# A nanobody loop against the helices of a UXT-like protein

The target is a UXT-like protein from the beetle Zophobas morio, or possibly one domain of it.

Target sequence: MMNPQEVGTKVREYHSFLEDTLKRDLADVQAKLEDKVKQYKEWEEVKQVTKALDEFKEKDCDMVVRMGLGCGVHVTGEVSDYERTYVDVGLGYFLEMDTKEADKYSDIRMRSLKKDIEHYRKLAVHIKVNIKMVLLAINELQSLMLK

Starting nanobody sequence: EVQLLESGGGLVQAGDSLRLSCAASGRTSILSLMGWFRQAPGKEREFVAAISKSDGSTYYADSVKGRFTISRDNAKNTVYLQMNSLKPEDTAIYYCAADDLIIRALLYSPEVYYYWGQGTQVTVSS

Structure prediction before any mutation:
């Protein structure tokens, strides 16, 4: 049976572990997860664009877009070449791809990102479980102090 | 994207030494933590040692403290496990593991490590 001083010391130890280690670990994992989810959504948009371009090609019609020129001025543009896209692959580089290549590249990137997301989600769950266990331990110890 | 390849395993006598190597290739710049786990027949993978690539901090299982030393060569993206005073209980498949985060509360758990090697057999006969 722990005396009140031993209980108080243990509560302080658990609180320090919670604040200095567990919450910091969780923030690091959540930052990685948020970044990966953002990247995944961006590639999802690429897939949506390639599907839209293929649909316009199938209908044999030009895609009319409103293009911003800056300072609040827009002009009407027409997209007539659906076979060539320029995909941002990082560091300011764009690669020329047809819609099939862009779709395939986006699938590869999304599968890799999905694996990364799964890893970070599992880590976040593990850390959250440990946080709950520490909070329960603190609550139990504080209950003993009231006796 | 990151591949880990272990080497240096083999058959030795109790009291002997071995040095295991784990070479990382691919996108190795993202790695923050590298280490070793082992699995004896019929047992779960257990933590052996890990090293932080950022500050060089080392972590050891109690069963290997004082006998095993983990070290790194960042130029070669390689981590070494020097195993001295080997015992029959050290017989296992040794796996290299790595992750791009250091989860300090959970670094002993295999679930924290995203990247794994295929393993190298270490057999210590009495």
């Amino acid at each position: 049976m722990m005396n009140p001083q031993e209980v108080g010391t243990k509560v302080r130890e658990y609180h320090s572990f919670l604040e200095d280690t567990l919450k910091r670990d969780l923030a690091d994992v959540q930052a990685k997860l948020e970044d990966k989810v953002k990247q995944y959504k961006e590639w999802e948009e690429v897939k949506q664009v390639t599907k839209a371009l293929d649909e316009f090609k199938e209908k044999d019609c030009d895609m009319v877009v409103r293009m911003g020129l800056g300072c609040g001025v827009h002009v009407t543009g027409e997209v007539s070449d659906y076979e060539r896209t320029y995909v941002d692959v990082g560091l300011g580089y764009f690669l020329e791809m047809d819609t099939k290549e862009a779709d395939k590249y986006s699938d590869i990137r999304m599968r890799s990102l999905k694996k990364d997301i799964e890893h970070y989600r599992k880590l976040a769950v593990h850390i959250k479980v440990n946080i709950k266990m520490v909070l329960l331990a603190i609550n139990e110890l504080q209950s003993l102090m009231l006796k | 994207e990151v591949q880990l390849l272990e080497s240096g395993g083999g058959l030795v006598q109790a009291g002997d030494s071995l040095r295991l190597s784990c070479a990382a290739s691919g996108r190795t710049s993202i790695l923050s933590l590298m280490g070793w786990f082992r699995q004896a027949p019929g047992k779960e993978r257990e933590f052996v040692a890990a090293i932080s690539k950022s500050d060089g901090s080392t972590y050891y299982a109690d069963s290997v403290k004082g006998r095993f030393t983990i070290s790194r060569d960042n130029a070669k993206n390689t981590v070494y496990l020097q195993m001295n005073s080997l015992k029959p209980e050290d017989t296992a498949i040794y796996y290299c593991a790595a992750d791009d985060l250091i989860i300090r509360a959970l670094l002993y758990s295999p679930e924290v490590y995203y990247y794994w090697g295929q393993g190298t057999q270490v057999t210590v006969s009495s």

The site is helical and draws on two stretches of the target, Phe17 to Lys32 and Lys115 to Asn130. It mixes nonpolar residues such as Val29, Leu123 and Ile127 with charged and polar ones such as Asp25, Lys32, Asp116, His119 and His126. The nanobody meets it through CDR3, where every swap lies unless otherwise stated. Numbering is sequential along each chain and follows no antibody scheme.

All structures and binding outcomes here are computed predictions, not measurements. Each mutant is built on and compared with the reference, the best design so far, beginning with the starting nanobody.

## 1. Positions 99 and 114

Asp99Gln with Tyr114Asn gives weaker predicted binding. Gln99 loses the aspartate's hydrogen bond to target His119. The smaller Asn114 still touches His119 but gives up the tyrosine's hydrogen bond and packing with target Asp116. Binder Asp100 also loses its salt bridge to target Lys32, so the disturbance spreads beyond the swaps.

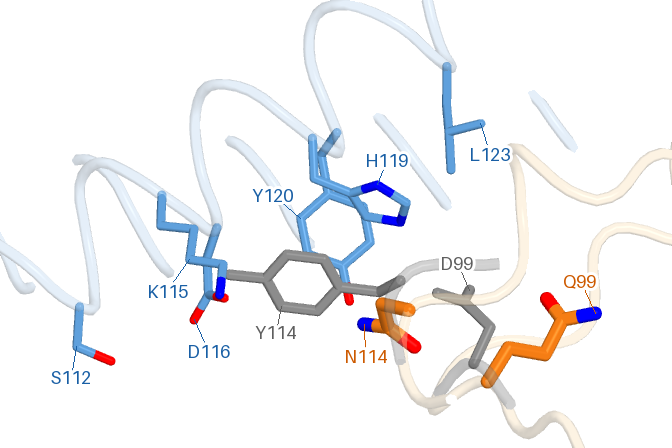
Tyr114Asn and Asp99Gln near target Asp116 and His119, with old side chains gray, new ones orange and target residues blue. The close-ups each come from a single predicted structure, whose polar contacts are dashed; the text counts only contacts that most of the models share.

## 2. Positions 101 and 106

The mutant carrying Leu101Ile and Leu106Val underperforms in silico. Ile101 keeps target Asp28, Val29 and Lys32 but misses Tyr120, while Val106 only grazes the target His126 that leucine rests against. Both swaps remain nonpolar, which suggests that shape and reach matter too.

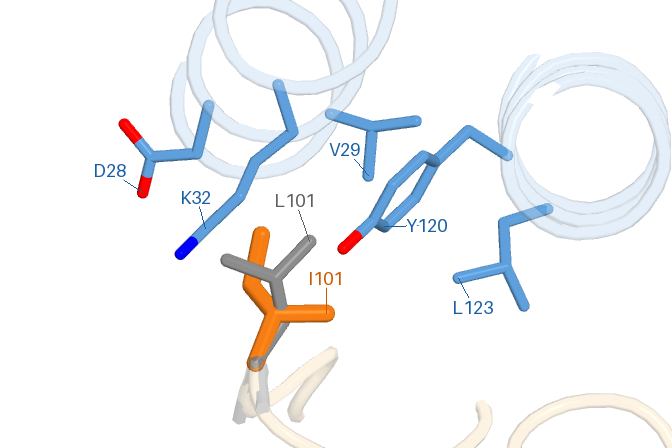
Leu101Ile beside target Asp28, Val29, Lys32 and Tyr120.

## 3. Positions 100 and 104

With Asp100Asn and Arg104Pro, predicted binding is far weaker, and no reliable complex emerges. In the reference, Asp100 forms a salt bridge with target Lys32 and a hydrogen bond with Tyr120, while the backbone of Arg104 bonds to target Asp25. Asparagine lacks the charge and proline lacks a backbone NH, but their effects cannot be separated here.

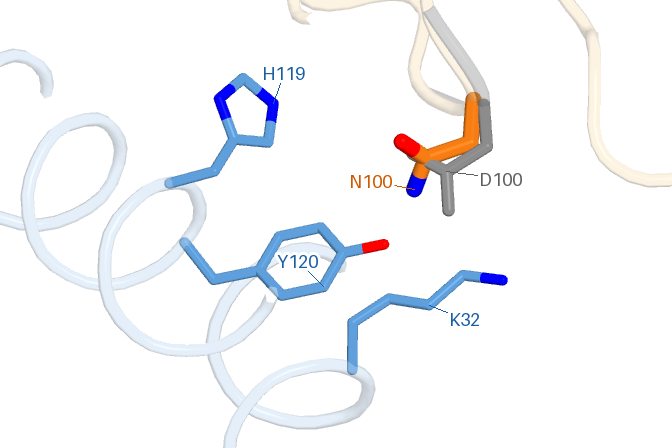
Asp100Asn overlaid on the reference pose, with target Lys32 and Tyr120.

## 4. Positions 99 and 100

Asp99Asn plus Asp100Ala underperforms by a wide margin in silico, leaving the binder's placement uncertain. Both carboxylates are gone, one from beside target His119 and the other from beside Lys32 and Tyr120. Alanine's methyl group can replace neither a salt bridge nor a hydrogen bond.

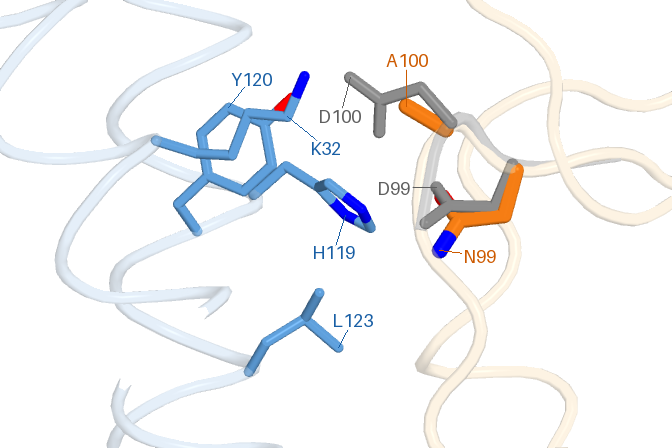
Asp100Ala and Asp99Asn overlaid on the reference pose, with target Lys32, His119 and Tyr120.

## 5. Positions 100 and 104

Combining Asp100Val and Arg104Ser makes predicted binding much weaker, without a trustworthy pose. Serine could in principle keep the backbone bond to target Asp25, whereas valine offers no charge to target Lys32. Suspicion therefore falls on the loss of Asp100.

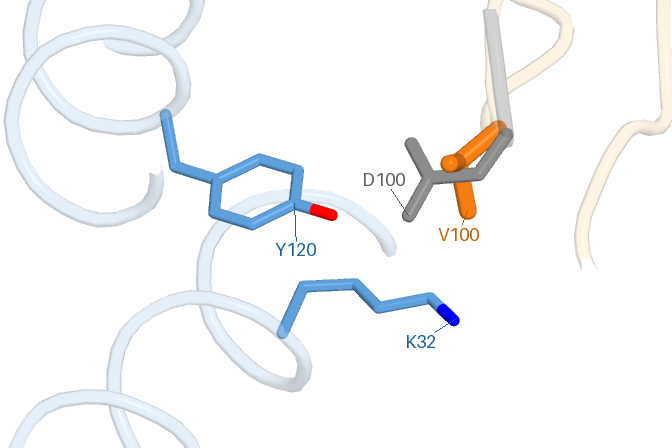
Asp100Val overlaid on the reference pose, with target Lys32 and Tyr120.

## 6. Positions 103 and 114

Ile103Val with Tyr114Thr underperforms in silico. One carbon shorter, Val103 keeps target Asp25 and Ile127 but no longer reaches Val29. Thr114 loses target Asp116 and merely brushes His119, and binder Val112 slips off target Leu123. The smaller side chains appear to leave the site underfilled.

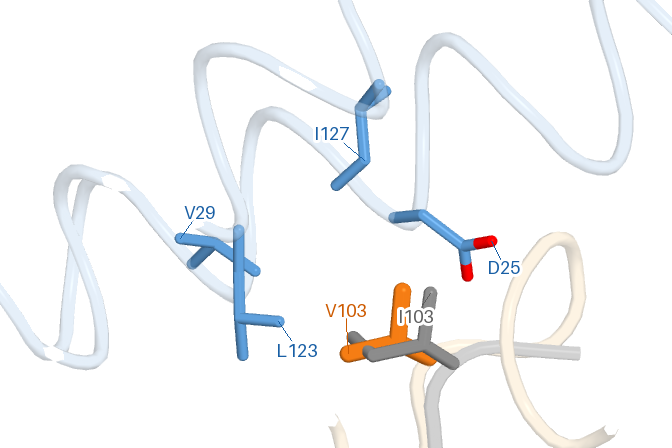
Ile103Val among target Asp25, Val29, Leu123 and Ile127.

## 7. Positions 104 and 114

Predicted binding is far weaker for Arg104Leu with Tyr114Pro, and the model cannot settle on a complex. Leucine retains a backbone able to bond to target Asp25. Proline removes the ring and hydroxyl that engage target Asp116 and His119 and constrains the chain, making it the likelier cause.

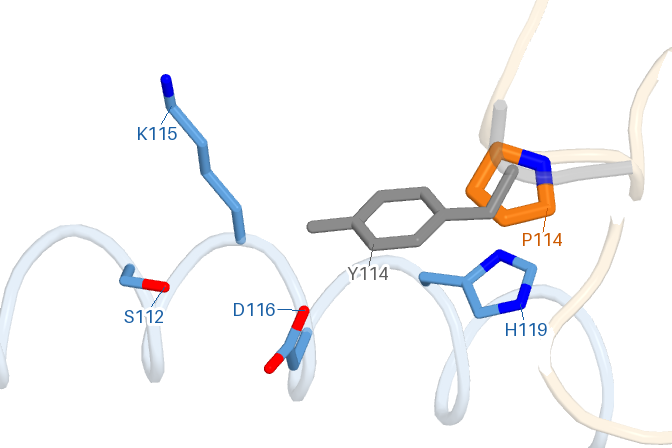
Tyr114Pro near target Lys115, Asp116 and His119.

## 8. Positions 99 and 112

The Asp99Leu and Val112Tyr mutant underperforms in silico. Tyr112 keeps valine's contact with target Leu123 and adds hydrogen bonds to His126 and, through the backbone, His119. Leu99, however, cannot make the aspartate's bond to His119, and binder Arg27 in CDR1 comes close to the like-charged target Arg109. Added contacts do not guarantee a better design.

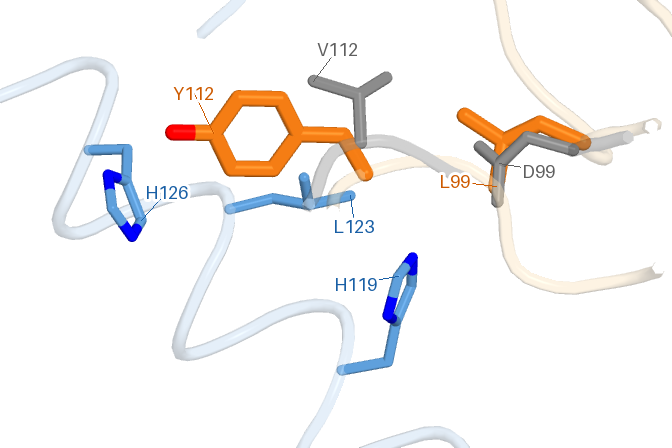
Val112Tyr and Asp99Leu beside target His119, Leu123 and His126.

## 9. Positions 103 and 105

Ile103Trp and Ala105Asn together give much weaker predicted binding, with no dependable pose. In the reference, Ile103 sits among target Asp25, Val29 and Ile127, and Ala105 lies against target Phe17. Both replacements are larger, so crowding at either position is plausible.

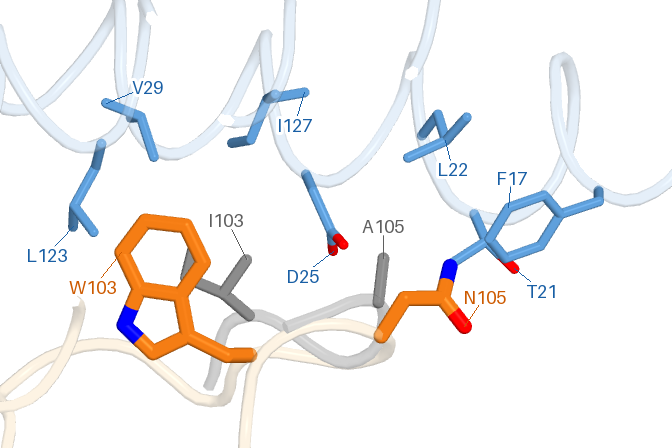
Ile103Trp and Ala105Asn overlaid on the reference pose, with target Phe17, Asp25, Val29 and Ile127.

## 10. Positions 104 and 105

Arg104Tyr with Ala105Ser outperforms the reference in silico. Tyr104 makes the same backbone bond to target Asp25 as arginine. Ser105 keeps alanine's backbone bond to Asp25 and its contact with target Phe17, and adds a side-chain hydrogen bond to Asp25. A small hydroxyl suits this carboxylate and may explain the gain, although binder Val112 loosens from target Leu123. This mutant becomes the reference.

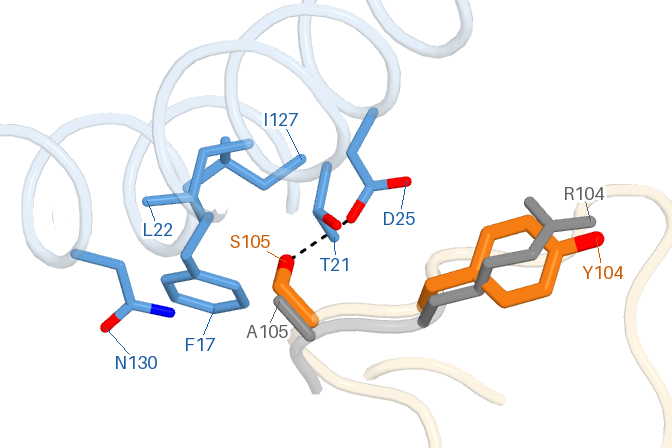
Ala105Ser and Arg104Tyr near target Phe17, Thr21 and Asp25.

## 11. Positions 99 and 112

With Asp99Ala and Val112Ala, predicted binding is stronger. Ala99 gives up the hydrogen bond to target His119, and Ala112, like the valine before it, only skims target Leu123. Elsewhere, binder Ile103 gains Leu123 and binder Glu111 settles against target His126, while binder Leu101 releases target Lys32 and Tyr120. The smaller residues may let the loop seat differently. Both swaps enter the reference.

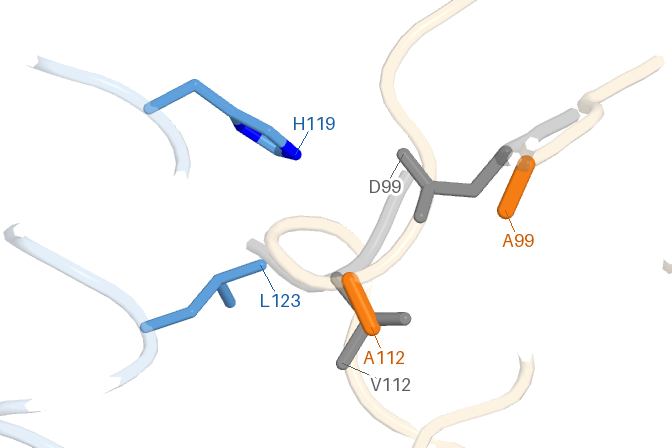
Val112Ala and Asp99Ala near target His119 and Leu123.

## 12. Positions 103 and 114

Ile103Lys paired with Tyr114Thr underperforms badly in silico and yields no credible complex. Lysine brings a charge to the spot where isoleucine meets nonpolar target Val29, Leu123 and Ile127, a cost that nearby Asp25 may not repay. Threonine also removes the ring that contacts target Asp116 and His119.

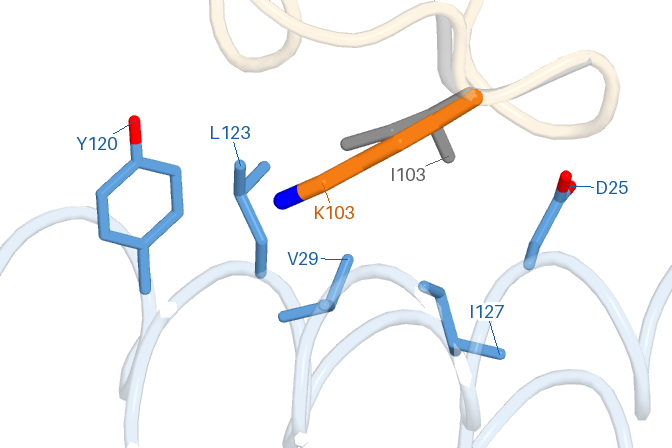
Ile103Lys overlaid on the reference pose, with target Asp25, Val29, Leu123 and Ile127.

## 13. Positions 100 and 104

For Asp100Tyr with Tyr104His, predicted binding is far weaker and the pose is unresolved. Histidine could still offer its backbone to target Asp25, but a bulky, neutral tyrosine cannot reproduce the salt bridge to target Lys32. The result fits a need for Asp100, though that residue has only been changed alongside another.

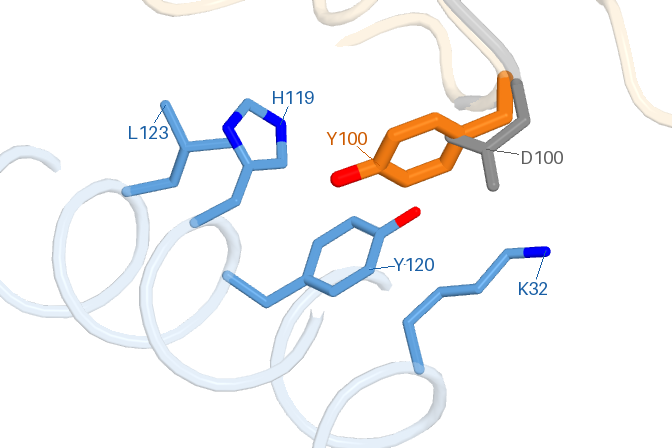
Asp100Tyr overlaid on the reference pose, with target Lys32, His119 and Tyr120.

## 14. Positions 103 and 114

Ile103Lys with Tyr114Phe gives much weaker predicted binding, again without a reliable pose. Phenylalanine preserves the ring, dropping only the hydroxyl suited to target Asp116. Since this milder swap brings no rescue, the lysine facing the target's nonpolar patch is the likelier problem.

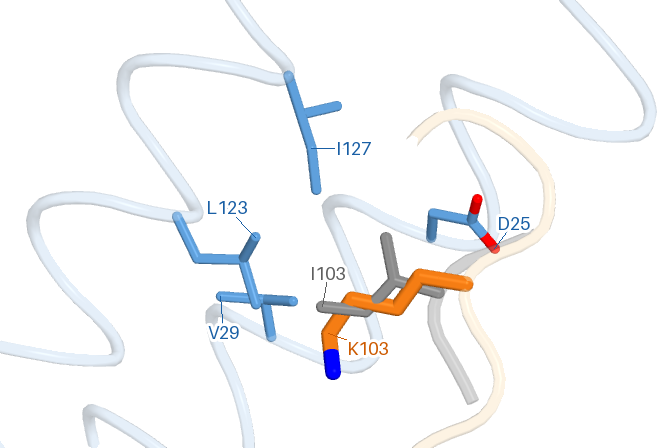
Ile103Lys among target Asp25, Val29, Leu123 and Ile127.

## 15. Positions 106 and 111

The combination of Leu106Trp and Glu111Asn underperforms in silico. Trp106 keeps leucine's contact with target His126, hydrogen-bonds to it and reaches Leu123. The shorter, neutral Asn111 loses glutamate's hydrogen bond and close fit with His126, and binder Ile103 leaves target Val29. The tryptophan's gains apparently do not cover these losses.

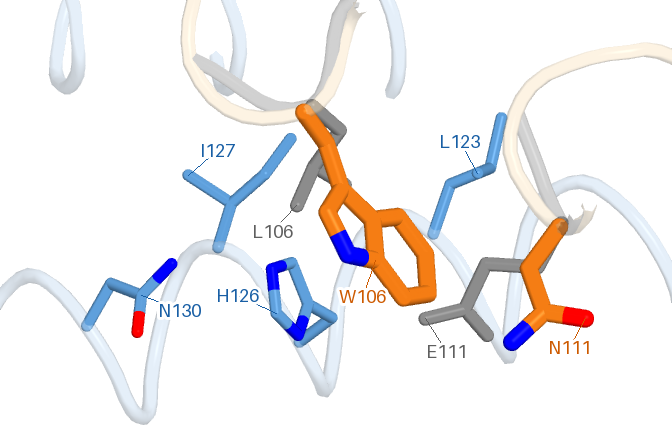
Leu106Trp and Glu111Asn beside target Leu123 and His126.

## 16. Positions 106 and 114

Leu106His with Tyr114Ser makes predicted binding far weaker. His106 retains target His126, adds Ile127 and hydrogen-bonds to Asn130. Ser114 bonds to target His119 but abandons Asp116. More telling, perhaps, binder Asp100 loses its salt bridge to target Lys32, binder Glu111 leaves His126, and binder Arg27 approaches the like-charged target Arg109.

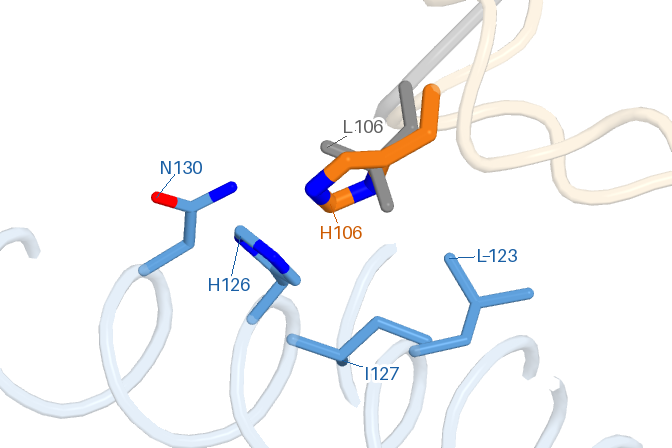
Leu106His near target His126, Ile127 and Asn130.

## 17. Positions 104 and 108

With Tyr104Pro and Tyr108Gly, predicted binding is about the same, and the reference stays. Pro104 loses the backbone bond to target Asp25, while neither residue at 108 holds the target steadily. Binder Ile103 loses target Leu123 and Ile127, but binder Leu106 picks up Ile127 and Leu101 regains target Lys32, which may compensate. Proline's tolerance here points to Asp100Asn as the trouble in mutant 3, although the backgrounds differ.

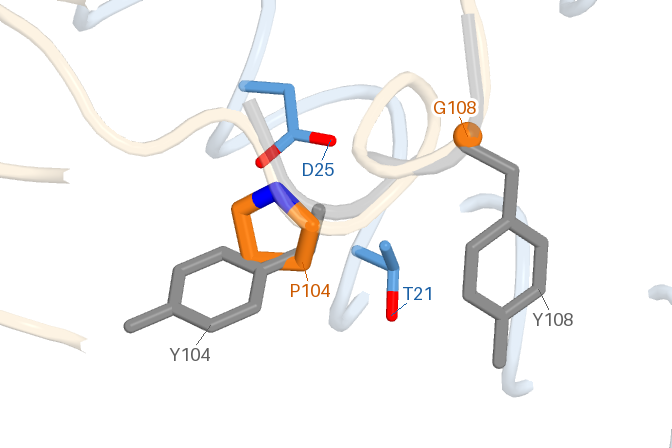
Tyr104Pro and Tyr108Gly, shown with target Thr21 and Asp25.

## 18. Positions 55 and 104

Asp55Ser, in CDR2, together with Tyr104Arg performs about level with the reference in silico and is not kept. Position 55 has no lasting target contact either way, and Arg104 makes the same backbone bond to target Asp25 as tyrosine. Binder Leu101 regains target Lys32 while Ser105 leaves target Phe17. That arginine returns at no clear cost suggests Ser105 supplied the gain in mutant 10.

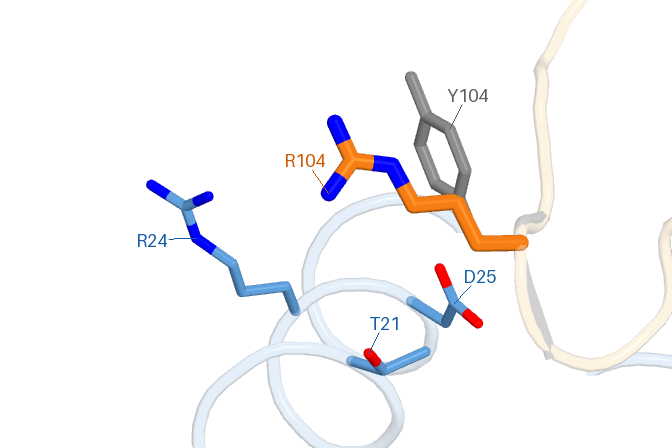
Tyr104Arg beside target Thr21, Arg24 and Asp25.

## The resulting design

The best design is mutant 11, which carries Asp99Ala, Arg104Tyr, Ala105Ser and Val112Ala. Its predicted binding is far stronger than that of the starting nanobody, and its interface is modelled with confidence.

Final sequence: EVQLLESGGGLVQAGDSLRLSCAASGRTSILSLMGWFRQAPGKEREFVAAISKSDGSTYYADSVKGRFTISRDNAKNTVYLQMNSLKPEDTAIYYCAAADLIIYSLLYSPEAYYYWGQGTQVTVSS

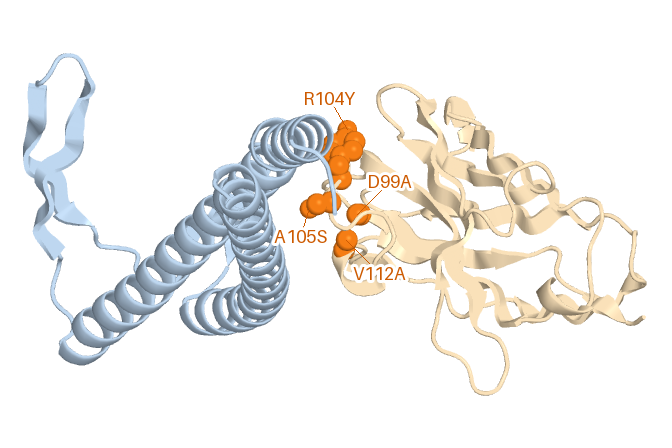
The whole final complex, with the target pale blue, the binder pale orange and side chains that differ from the start as orange spheres.

## What this target wants from a binder

The predictions favor a nonpolar center held by polar anchors. At the center, binder Ile103 fits target Val29, Leu123 and Ile127, flanked by Leu101 against target Asp28 and Val29 and by Leu106 against target His126. The anchors are a carboxylate at binder position 100 for target Lys32 and Tyr120, a small hydroxyl at 105 for Asp25, a glutamate at 111 for His126, and a tyrosine at 114 for Asp116 and His119.

Alanines at binder positions 99 and 112 are favored as a pair. Position 104 contributes mainly through its backbone and accepts varied side chains, while 55 and 108 appear to matter little.

The predictions disfavor neutralizing Asp100, replacing Tyr114, and making position 103 shorter, bulkier or charged. They also discourage new contacts that come at the expense of existing anchors. Because every mutant carries paired swaps, these preferences for individual positions remain inferences.